# A minibinder on the strand edge of a GIY-YIG domain

The surface this binder covers is the edge of a β-sheet, bordered by helices that offer both nonpolar patches and positively charged arginines. It belongs to a bacterial GIY-YIG domain-containing protein, and its partner is a 63-residue minibinder. Every structure and binding outcome described here is computed rather than measured.

Target sequence: MFYIYVLESLKNDSLYIGWTTDLKKRLQEHNQGLNLSTKRHKPWKLIYYEACLNKKDAARREKWLKSTHGWRMFKARIREYVHEKSKDLNRNSTTG

Starting binder sequence: DDSFALRLLKQPPDSDDNVVVVAYTRTRDDGSVVVYAYVQPEYRPYLREWARRLLELFEASRQ

This is the structural model for those sequences.
Amino acid sequence: MFYIYVLESLKNDSLYIGWTTDLKKRLQEHNQGLNLSTKRHKPWKLIYYEACLNKKDAARREKWLKSTHGWRMFKARIREYVHEKSKDLNRNSTTG
Amino acid sequence: DDSFALRLLKQPPDSDDNVVVVAYTRTRDDGSVVVYAYVQPEYRPYLREWARRLLELFEASRQ
Repeated sequence: MFYIYVLESLKNDSLYIGWTTDLKKRLQEHNQGLNLSTKRHKPWKLIYYEACLNKKDAARREKWLKSTHGWRMFKARIREYVHEKSKDLNRNSTTG
Repeated sequence: DDSFALRLLKQPPDSDDNVVVVAYTRTRDDGSVVVYAYVQPEYRPYLREWARRLLELFEASRQ
């Protein structure tokens, strides 16, 4: 199985997309600071994954999620369902 | 309450036929977590075991 996964930083709202054949080990590595791209904003939690049987399918799927279109669809779906956004933020321009 | 809830999707989150399993979480403002999962029909008999393993991964990541 080839996993494409998304992590969310518990330190801020940043997201990281990766792929692996061992999801548990990879998550531990990110939270141990062994990846330079994710070390700064550890700890990380797993919020999403996909499984593919074929490496080429997984690689194509990762590129899709990292693309502007794929990323936008993914974020809209996850953010709309994960967290009810405050409507008070829509009025930020009236106070500033 | 910090209980987990599982919700099964009848349709994949997108139309990519090469994806066997999709799973993701929502954390609500009260701290509760909902897991959404889609599994291709051939893999449905394993859905609850797979969902349990997913919850264990998310739980471990929250320490």

The binder's second strand extends the target's sheet, with Val20, Val21, Ala23 and Thr25 making backbone hydrogen bonds to target Ala51, Tyr49 and Ile47. In the preceding binder loop, Asp14 and Asp16 form salt bridges with target Arg61. The binder's helix lays Leu54, Leu57 and Phe58 over a patch that includes target Leu23, Leu46, Ile47 and Tyr49.

All mutations are in the binder. Each variant is built from the running best and compared with it, and only an improvement is carried forward.

## The paired strand and the acidic loop

If glutamine 11 is mutated to glutamate, the target is predicted to find the binder a tighter partner. Neither side chain makes a lasting contact from this loop position. Elsewhere, binder Tyr24 and Arg26 lose their packing against target Ile78 and Val82, so the contacts do not explain the gain. Glu11 is carried forward.

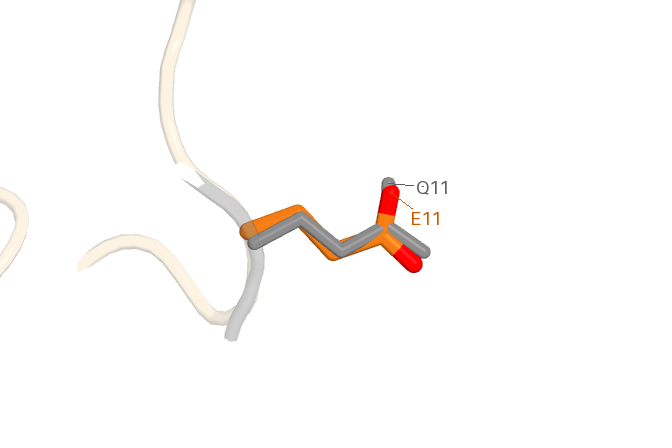
Glutamine 11 to glutamate, with the old side chain gray and the new one orange; target residues, blue in close-ups, are too distant to appear here. Only one of the repeated predictions is pictured each time, with dashes for its possible hydrogen bonds; the description keeps to bonds found in a majority of the models.

Predicted affinity after threonine 25 to valine and arginine 53 to leucine stands far above that of the running best. Binder Val25 keeps the strand's backbone bond to target Ile47. In the helix, Leu53 rests against target Lys24, whereas the arginine had no steady partner. The binder shifts, and its Trp50 gains contacts with target Met1 and Tyr49. A less polar binder face may suit this patch, but neither mutation can be credited alone. Both are kept.

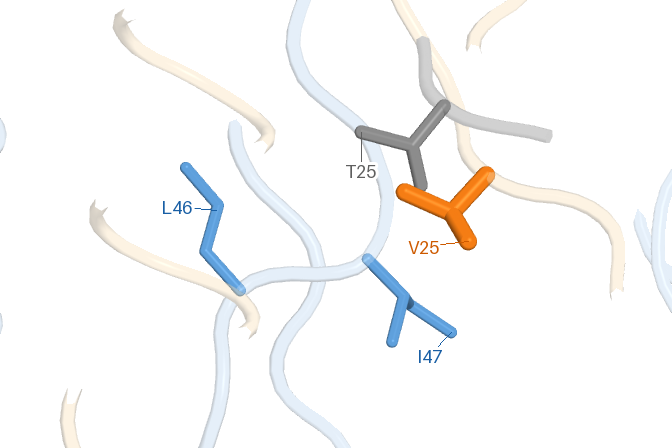
Threonine 25 to valine, beside target Leu46 and Ile47.

The next variant carries alanine 23 to proline and leucine 53 back to arginine, and computed affinity falls sharply. Binder Ala23 had hydrogen-bonded to target Tyr49, and binder Leu53 had touched target Lys24; now the binder cannot be placed reliably. Proline lacks the backbone NH used in strand pairing, making it a plausible cause, although the reversion may also contribute.

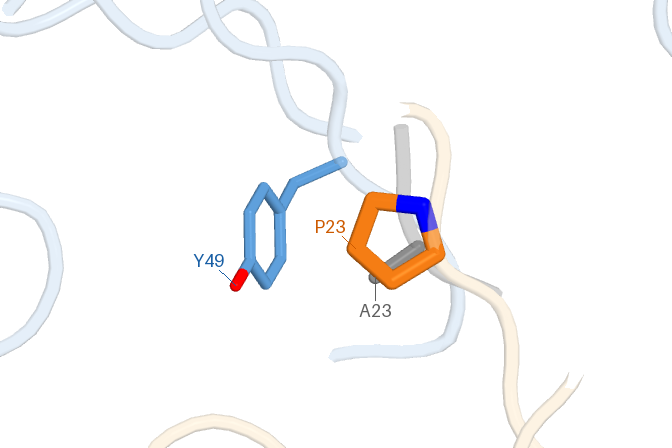
Alanine 23 to proline, beside target Tyr49.

Modelling suggests that aspartate 14 to tyrosine, together with leucine 54 to phenylalanine, greatly hinders recognition of the target. Binder Tyr14 replaces salt bridges to target Arg61 and Arg77 with packing, and hydrogen-bonds to target Glu50. Binder Phe54 keeps the leucine's partners and adds target Tyr48. However, the pose moves and binder Asp16 also loses its bridge to target Arg61. The new contacts may be poor compensation for the lost charge pairs.

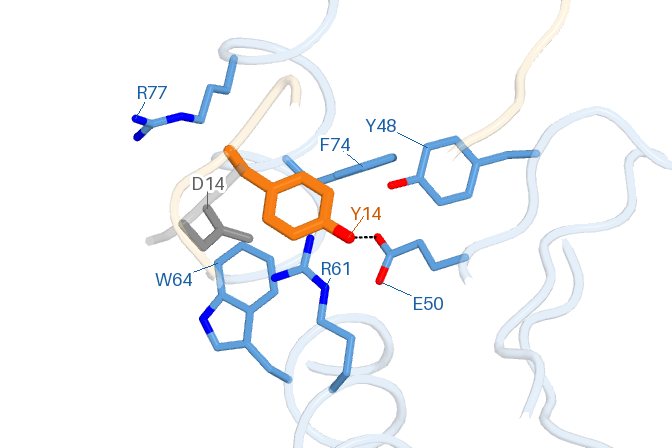
Aspartate 14 to tyrosine, among target Glu50, Arg61, Trp64 and Arg77.

With aspartate 16 to leucine, the target is expected to find the binder a much looser partner. The aspartate formed salt bridges with target Arg60 and Arg61, while leucine merely leans on the latter. Binder Asp14 also loses its bridge to target Arg77. Because this mutation comes alone, it is cleaner evidence that negative charge suits this loop.

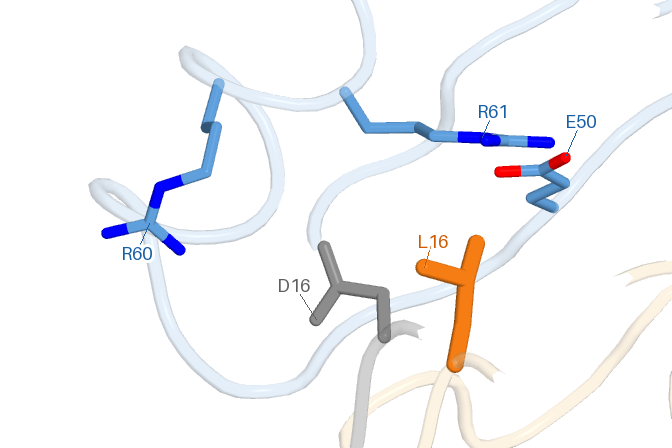
Aspartate 16 to leucine, near target Glu50, Arg60 and Arg61.

## Side chains along the sheet edge

Modelled affinity after alanine 23 to valine and aspartate 29 to arginine lies below that of the running best. Binder Val23 preserves both the backbone bond and the packing with target Tyr49, but binder Val21 loses touch with that tyrosine. Loop position 29 has no stable contact before or after. The branched valine may crowd the strand pair, though the charge reversal cannot be ruled out.

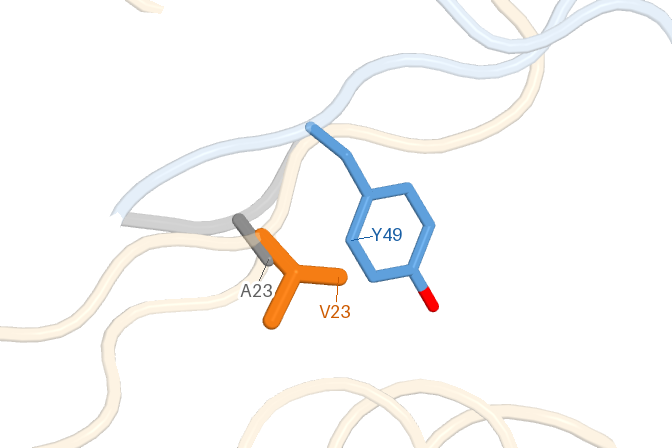
Alanine 23 to valine, beside target Tyr49.

Valine 19 to isoleucine comes with phenylalanine 58 to methionine, and predicted affinity drops steeply. Binder residue 19 moves its packing from target Arg61 to Glu50. In the helix, Met58 retains target Lys45 but gives up the ring's contacts with target Leu46 and Ile47. Salt bridges from binder Asp14, Asp16 and Glu56 disappear too. Both swaps preserve nonpolar character, which suggests that shape matters at one or both sites.

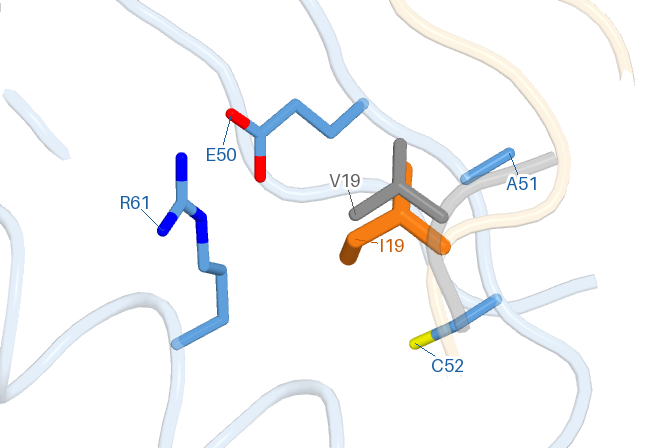
Valine 19 to isoleucine, near target Glu50, Ala51, Cys52 and Arg61.

The model suggests that alanine 23 to serine hinders recognition. Serine makes the same backbone bond and packing with target Tyr49, so the contacts offer no explanation. One possibility is that a hydroxyl is costly to bury here. A preference for a small nonpolar residue with a free backbone NH would fit the proline, valine and serine results alike.

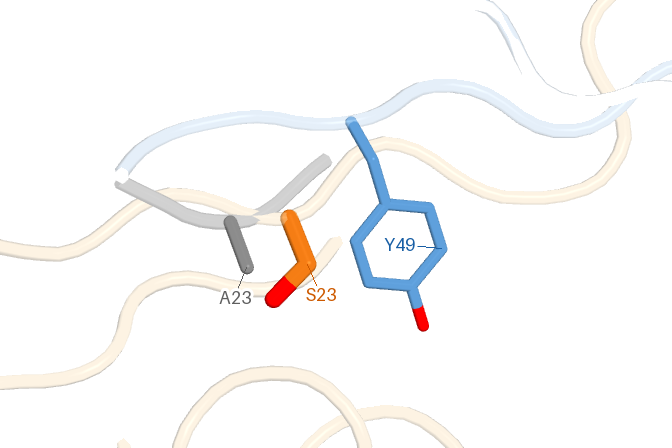
Alanine 23 to serine, beside target Tyr49.

If tyrosine 24 is mutated to leucine, the binder is predicted to become a far looser partner. The tyrosine spans target Tyr48, Arg77 and Ile78, whereas leucine no longer reaches the arginine. The binder shifts, and its Asp14, Asp16 and Val19 lose contacts with target arginines. The long aromatic side chain probably helps set an orientation on which the loop depends.

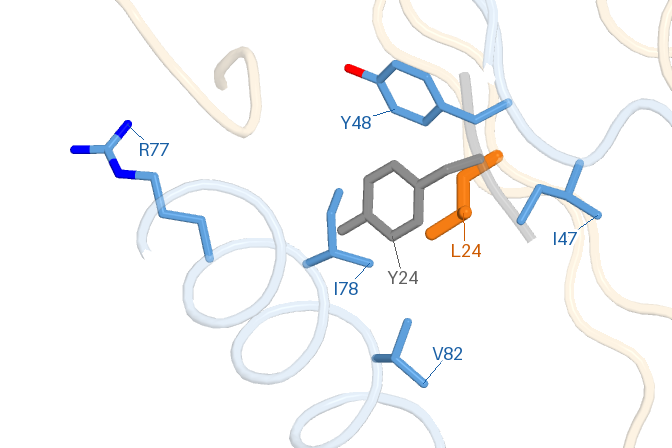
Tyrosine 24 to leucine, among target Ile47, Tyr48, Arg77, Ile78 and Val82.

## The rim and the scaffold behind it

Computed affinity after tyrosine 38 to arginine stands above that of the running best. Neither residue holds a target contact from the third strand, so the effect is presumably indirect. The binder settles differently: its Pro12 takes over from Pro13 against target Arg77, its Pro13 meets target Met73, and its Val20 packs against target Ala51. The gain comes even though binder Asp16 loses its bridge to target Arg61. Arg38 joins the running best.

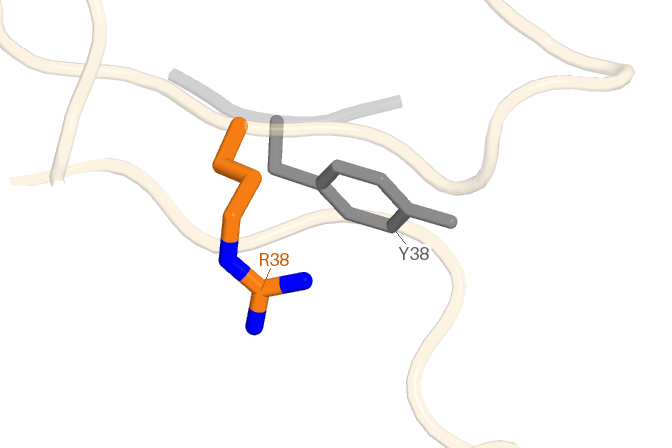
Tyrosine 38 to arginine, with no target residue near enough to draw.

Valine 33 to proline is paired with arginine 44 to glutamate, and predicted affinity rises. These positions, in the third strand and the helix, have no steady target partners before or after. The only contact change is that binder Pro13 leaves target Met73, which does not account for the improvement. Both mutations are carried forward.

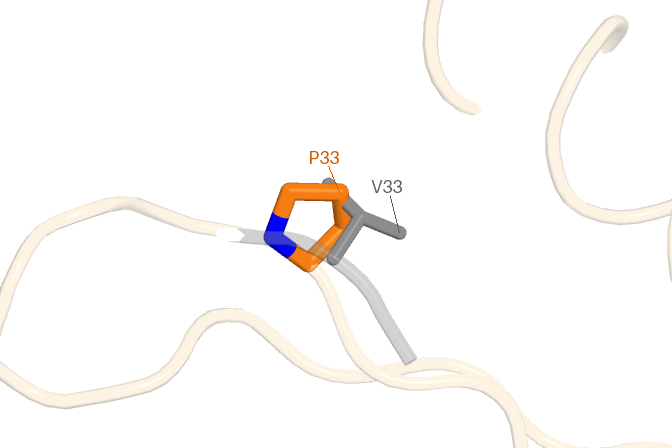
Valine 33 to proline, with no target residue close enough to show.

Modelling indicates that phenylalanine 4 to glycine strongly hinders recognition. This loop position has no lasting target contact in either form, yet binder Leu9 and Lys10 let go of target Tyr81, and binder Val20 loses its packing on target Ala51. New contacts, including those of binder Asp14 and Tyr24 with target Arg77, appear not to compensate. Removing the ring may unsettle the binder's N-terminal segment.

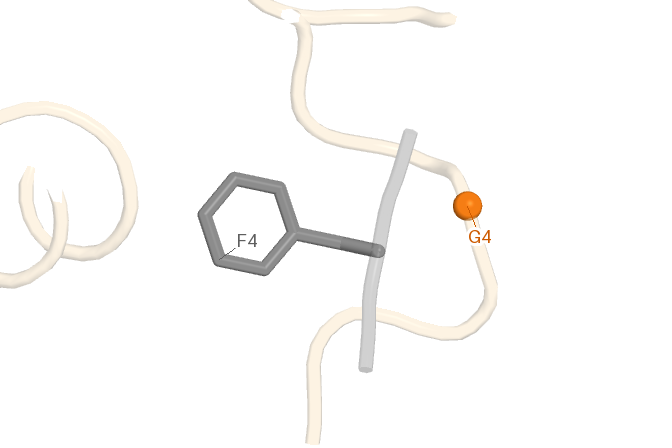
Phenylalanine 4 to glycine, with the old binder laid onto the new pose and no target residue in range.

## The flanks of the strand pair

With leucine 9 to glutamate and valine 25 to tryptophan, the target is expected to find the binder a much looser partner. Binder Leu9 had rested on target Tyr81, while binder Val25 paired with and packed against target Ile47. No trustworthy arrangement emerges for the variant. A charge at a nonpolar contact or a bulky ring at the sheet edge could each be responsible.

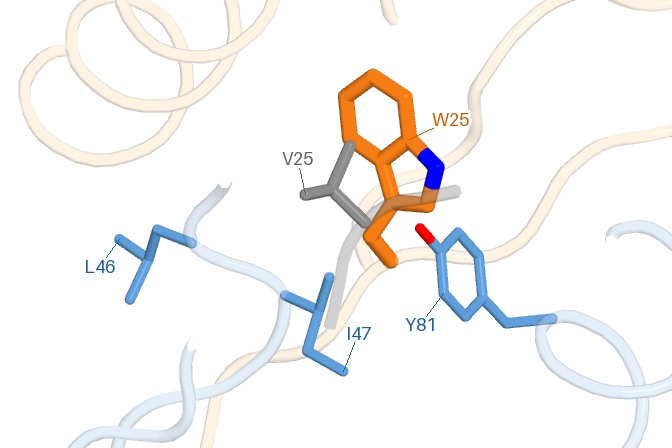
Valine 25 to tryptophan, near target Leu46, Ile47 and Tyr81.

Predicted affinity after arginine 7 to alanine and leucine 57 to methionine falls far below that of the running best. In the first strand, binder Arg7 grazes target Ser86, and the alanine only brushes target Asn92 and Ser93. Binder Met57 keeps target Leu23, Lys24 and Leu46 and adds Leu27. The pose shifts, giving binder Glu56 a salt bridge to target Lys24 but breaking the hydrogen bond from binder Lys10's backbone to target Tyr81. These mixed changes do not readily explain so large a loss.

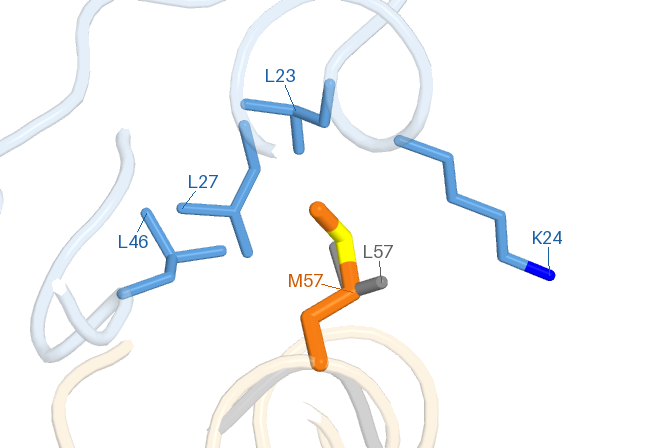
Leucine 57 to methionine, among target Leu23, Lys24, Leu27 and Leu46.

Valine 19 to threonine comes alone, and computed affinity decreases. Threonine has nearly the same shape and still touches target Glu50 and Arg61, but it replaces a methyl with a hydroxyl. The binder moves, losing the contacts of its Leu9 and Lys10 with target Tyr81 and the packing of its Val25 on target Ile47. Alongside the isoleucine variant, this suggests that both valine's size and its nonpolar character suit the site.

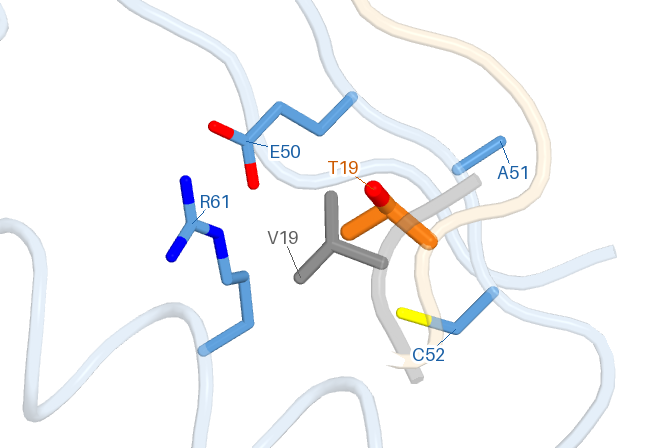
Valine 19 to threonine, near target Glu50, Ala51, Cys52 and Arg61.

The model suggests that leucine 8 to phenylalanine has little effect on recognition. Neither side chain engages the target steadily from the first strand, so a similar result for two nonpolar residues is reasonable. The running best keeps Leu8.

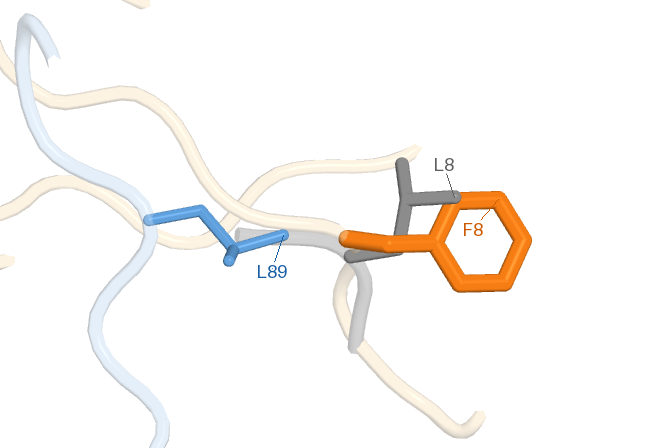
Leucine 8 to phenylalanine, near target Leu89.

If arginine 7 to aspartate and serine 32 to alanine are introduced together, the binder is predicted to be a far looser partner. Binder position 7 loses its glancing contact with target Ser86, and position 32, in the third strand, has no steady contact either way. Binder Leu9 and Lys10 again release target Tyr81. Both variants lacking Arg7 fare badly, hinting that it supports this segment, but each includes another mutation.

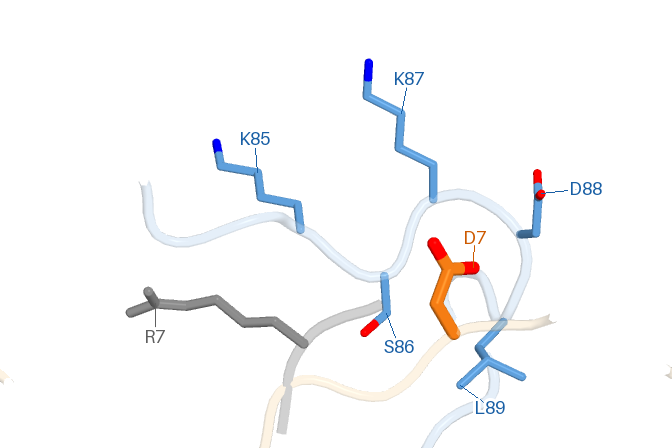
Arginine 7 to aspartate, with the old binder laid onto the new pose, near target Lys85 through Leu89.

Modelled affinity after tyrosine 36 to phenylalanine stands about level with that of the running best. Both rings reach from the third strand to lie against target Tyr81, which suggests that the hydroxyl adds little. Tyr36 stays.

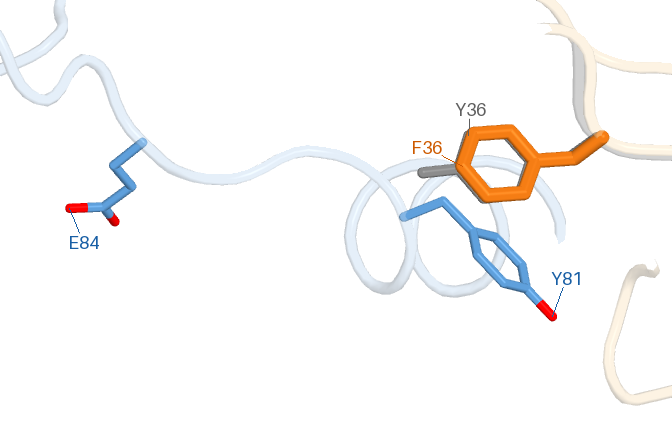
Tyrosine 36 to phenylalanine, beside target Tyr81 and Glu84.

Phenylalanine 4 to lysine is combined with serine 61 to glutamate, and predicted affinity declines. Binder position 4 still has no stable target partner. On the helix, binder Glu61 touches target Lys45 as the serine did, without forming a salt bridge. The binder shifts, gaining contacts with target Met1 and Arg77 while its Leu9 and Lys10 leave target Tyr81. That loss echoes the glycine variant and may reflect the missing ring, although Glu61 could contribute.

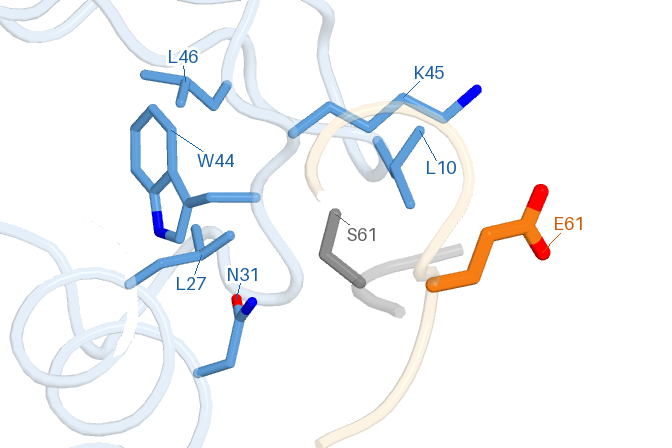
Serine 61 to glutamate, near target Leu27, Asn31, Trp44, Lys45 and Leu46.

## The interface as a whole

The overall best design carries glutamine 11 to glutamate, threonine 25 to valine, valine 33 to proline, tyrosine 38 to arginine, arginine 44 to glutamate and arginine 53 to leucine. Its interface is modelled with confidence, and it is predicted to bind far better than the starting design.

Final binder sequence: DDSFALRLLKEPPDSDDNVVVVAYVRTRDDGSPVVYARVQPEYEPYLREWARLLLELFEASRQ

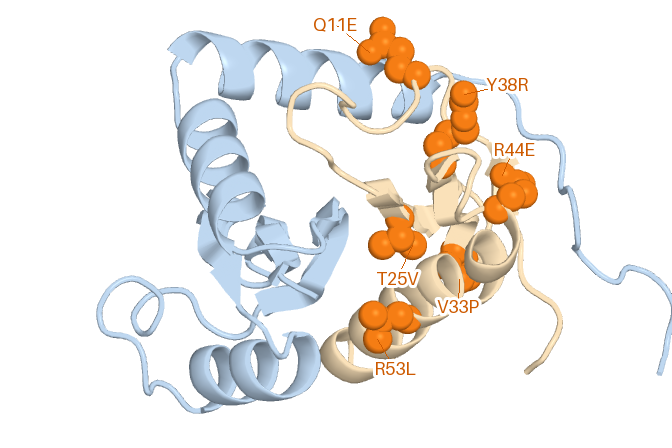
The final complex, with the target pale blue, the binder pale orange and the side chains that differ from the start as orange spheres.

The predictions favor a binder whose residues 20 to 25 pair with the target strand from Ile47 to Ala51. Along this stretch of the binder, they prefer valine at the entry position 19, alanine at 23, tyrosine over leucine at 24 and a compact residue such as valine at 25. Variants with proline, valine or serine at 23, or tryptophan at 25, are disfavored.

Beside the strand, they favor an acidic loop facing target Arg60 and Arg61, a role filled in the final model by binder Asp14 and Asp17. Nonpolar helix residues, namely binder Trp50, Leu53, Leu54, Leu57 and Phe58, cover the patch around target Leu46, Ile47 and Tyr49. Target Tyr81 is met by binder Leu9, the backbone of Lys10 and an aromatic ring at 36, either tyrosine or phenylalanine.

The predictions argue against trading the loop's aspartates for hydrophobic bulk, and against enlarging side chains merely to add contacts. They also favor keeping binder Phe4 and, less certainly, Arg7, which have little direct contact with the target but may hold the N-terminal segment in place against target Tyr81.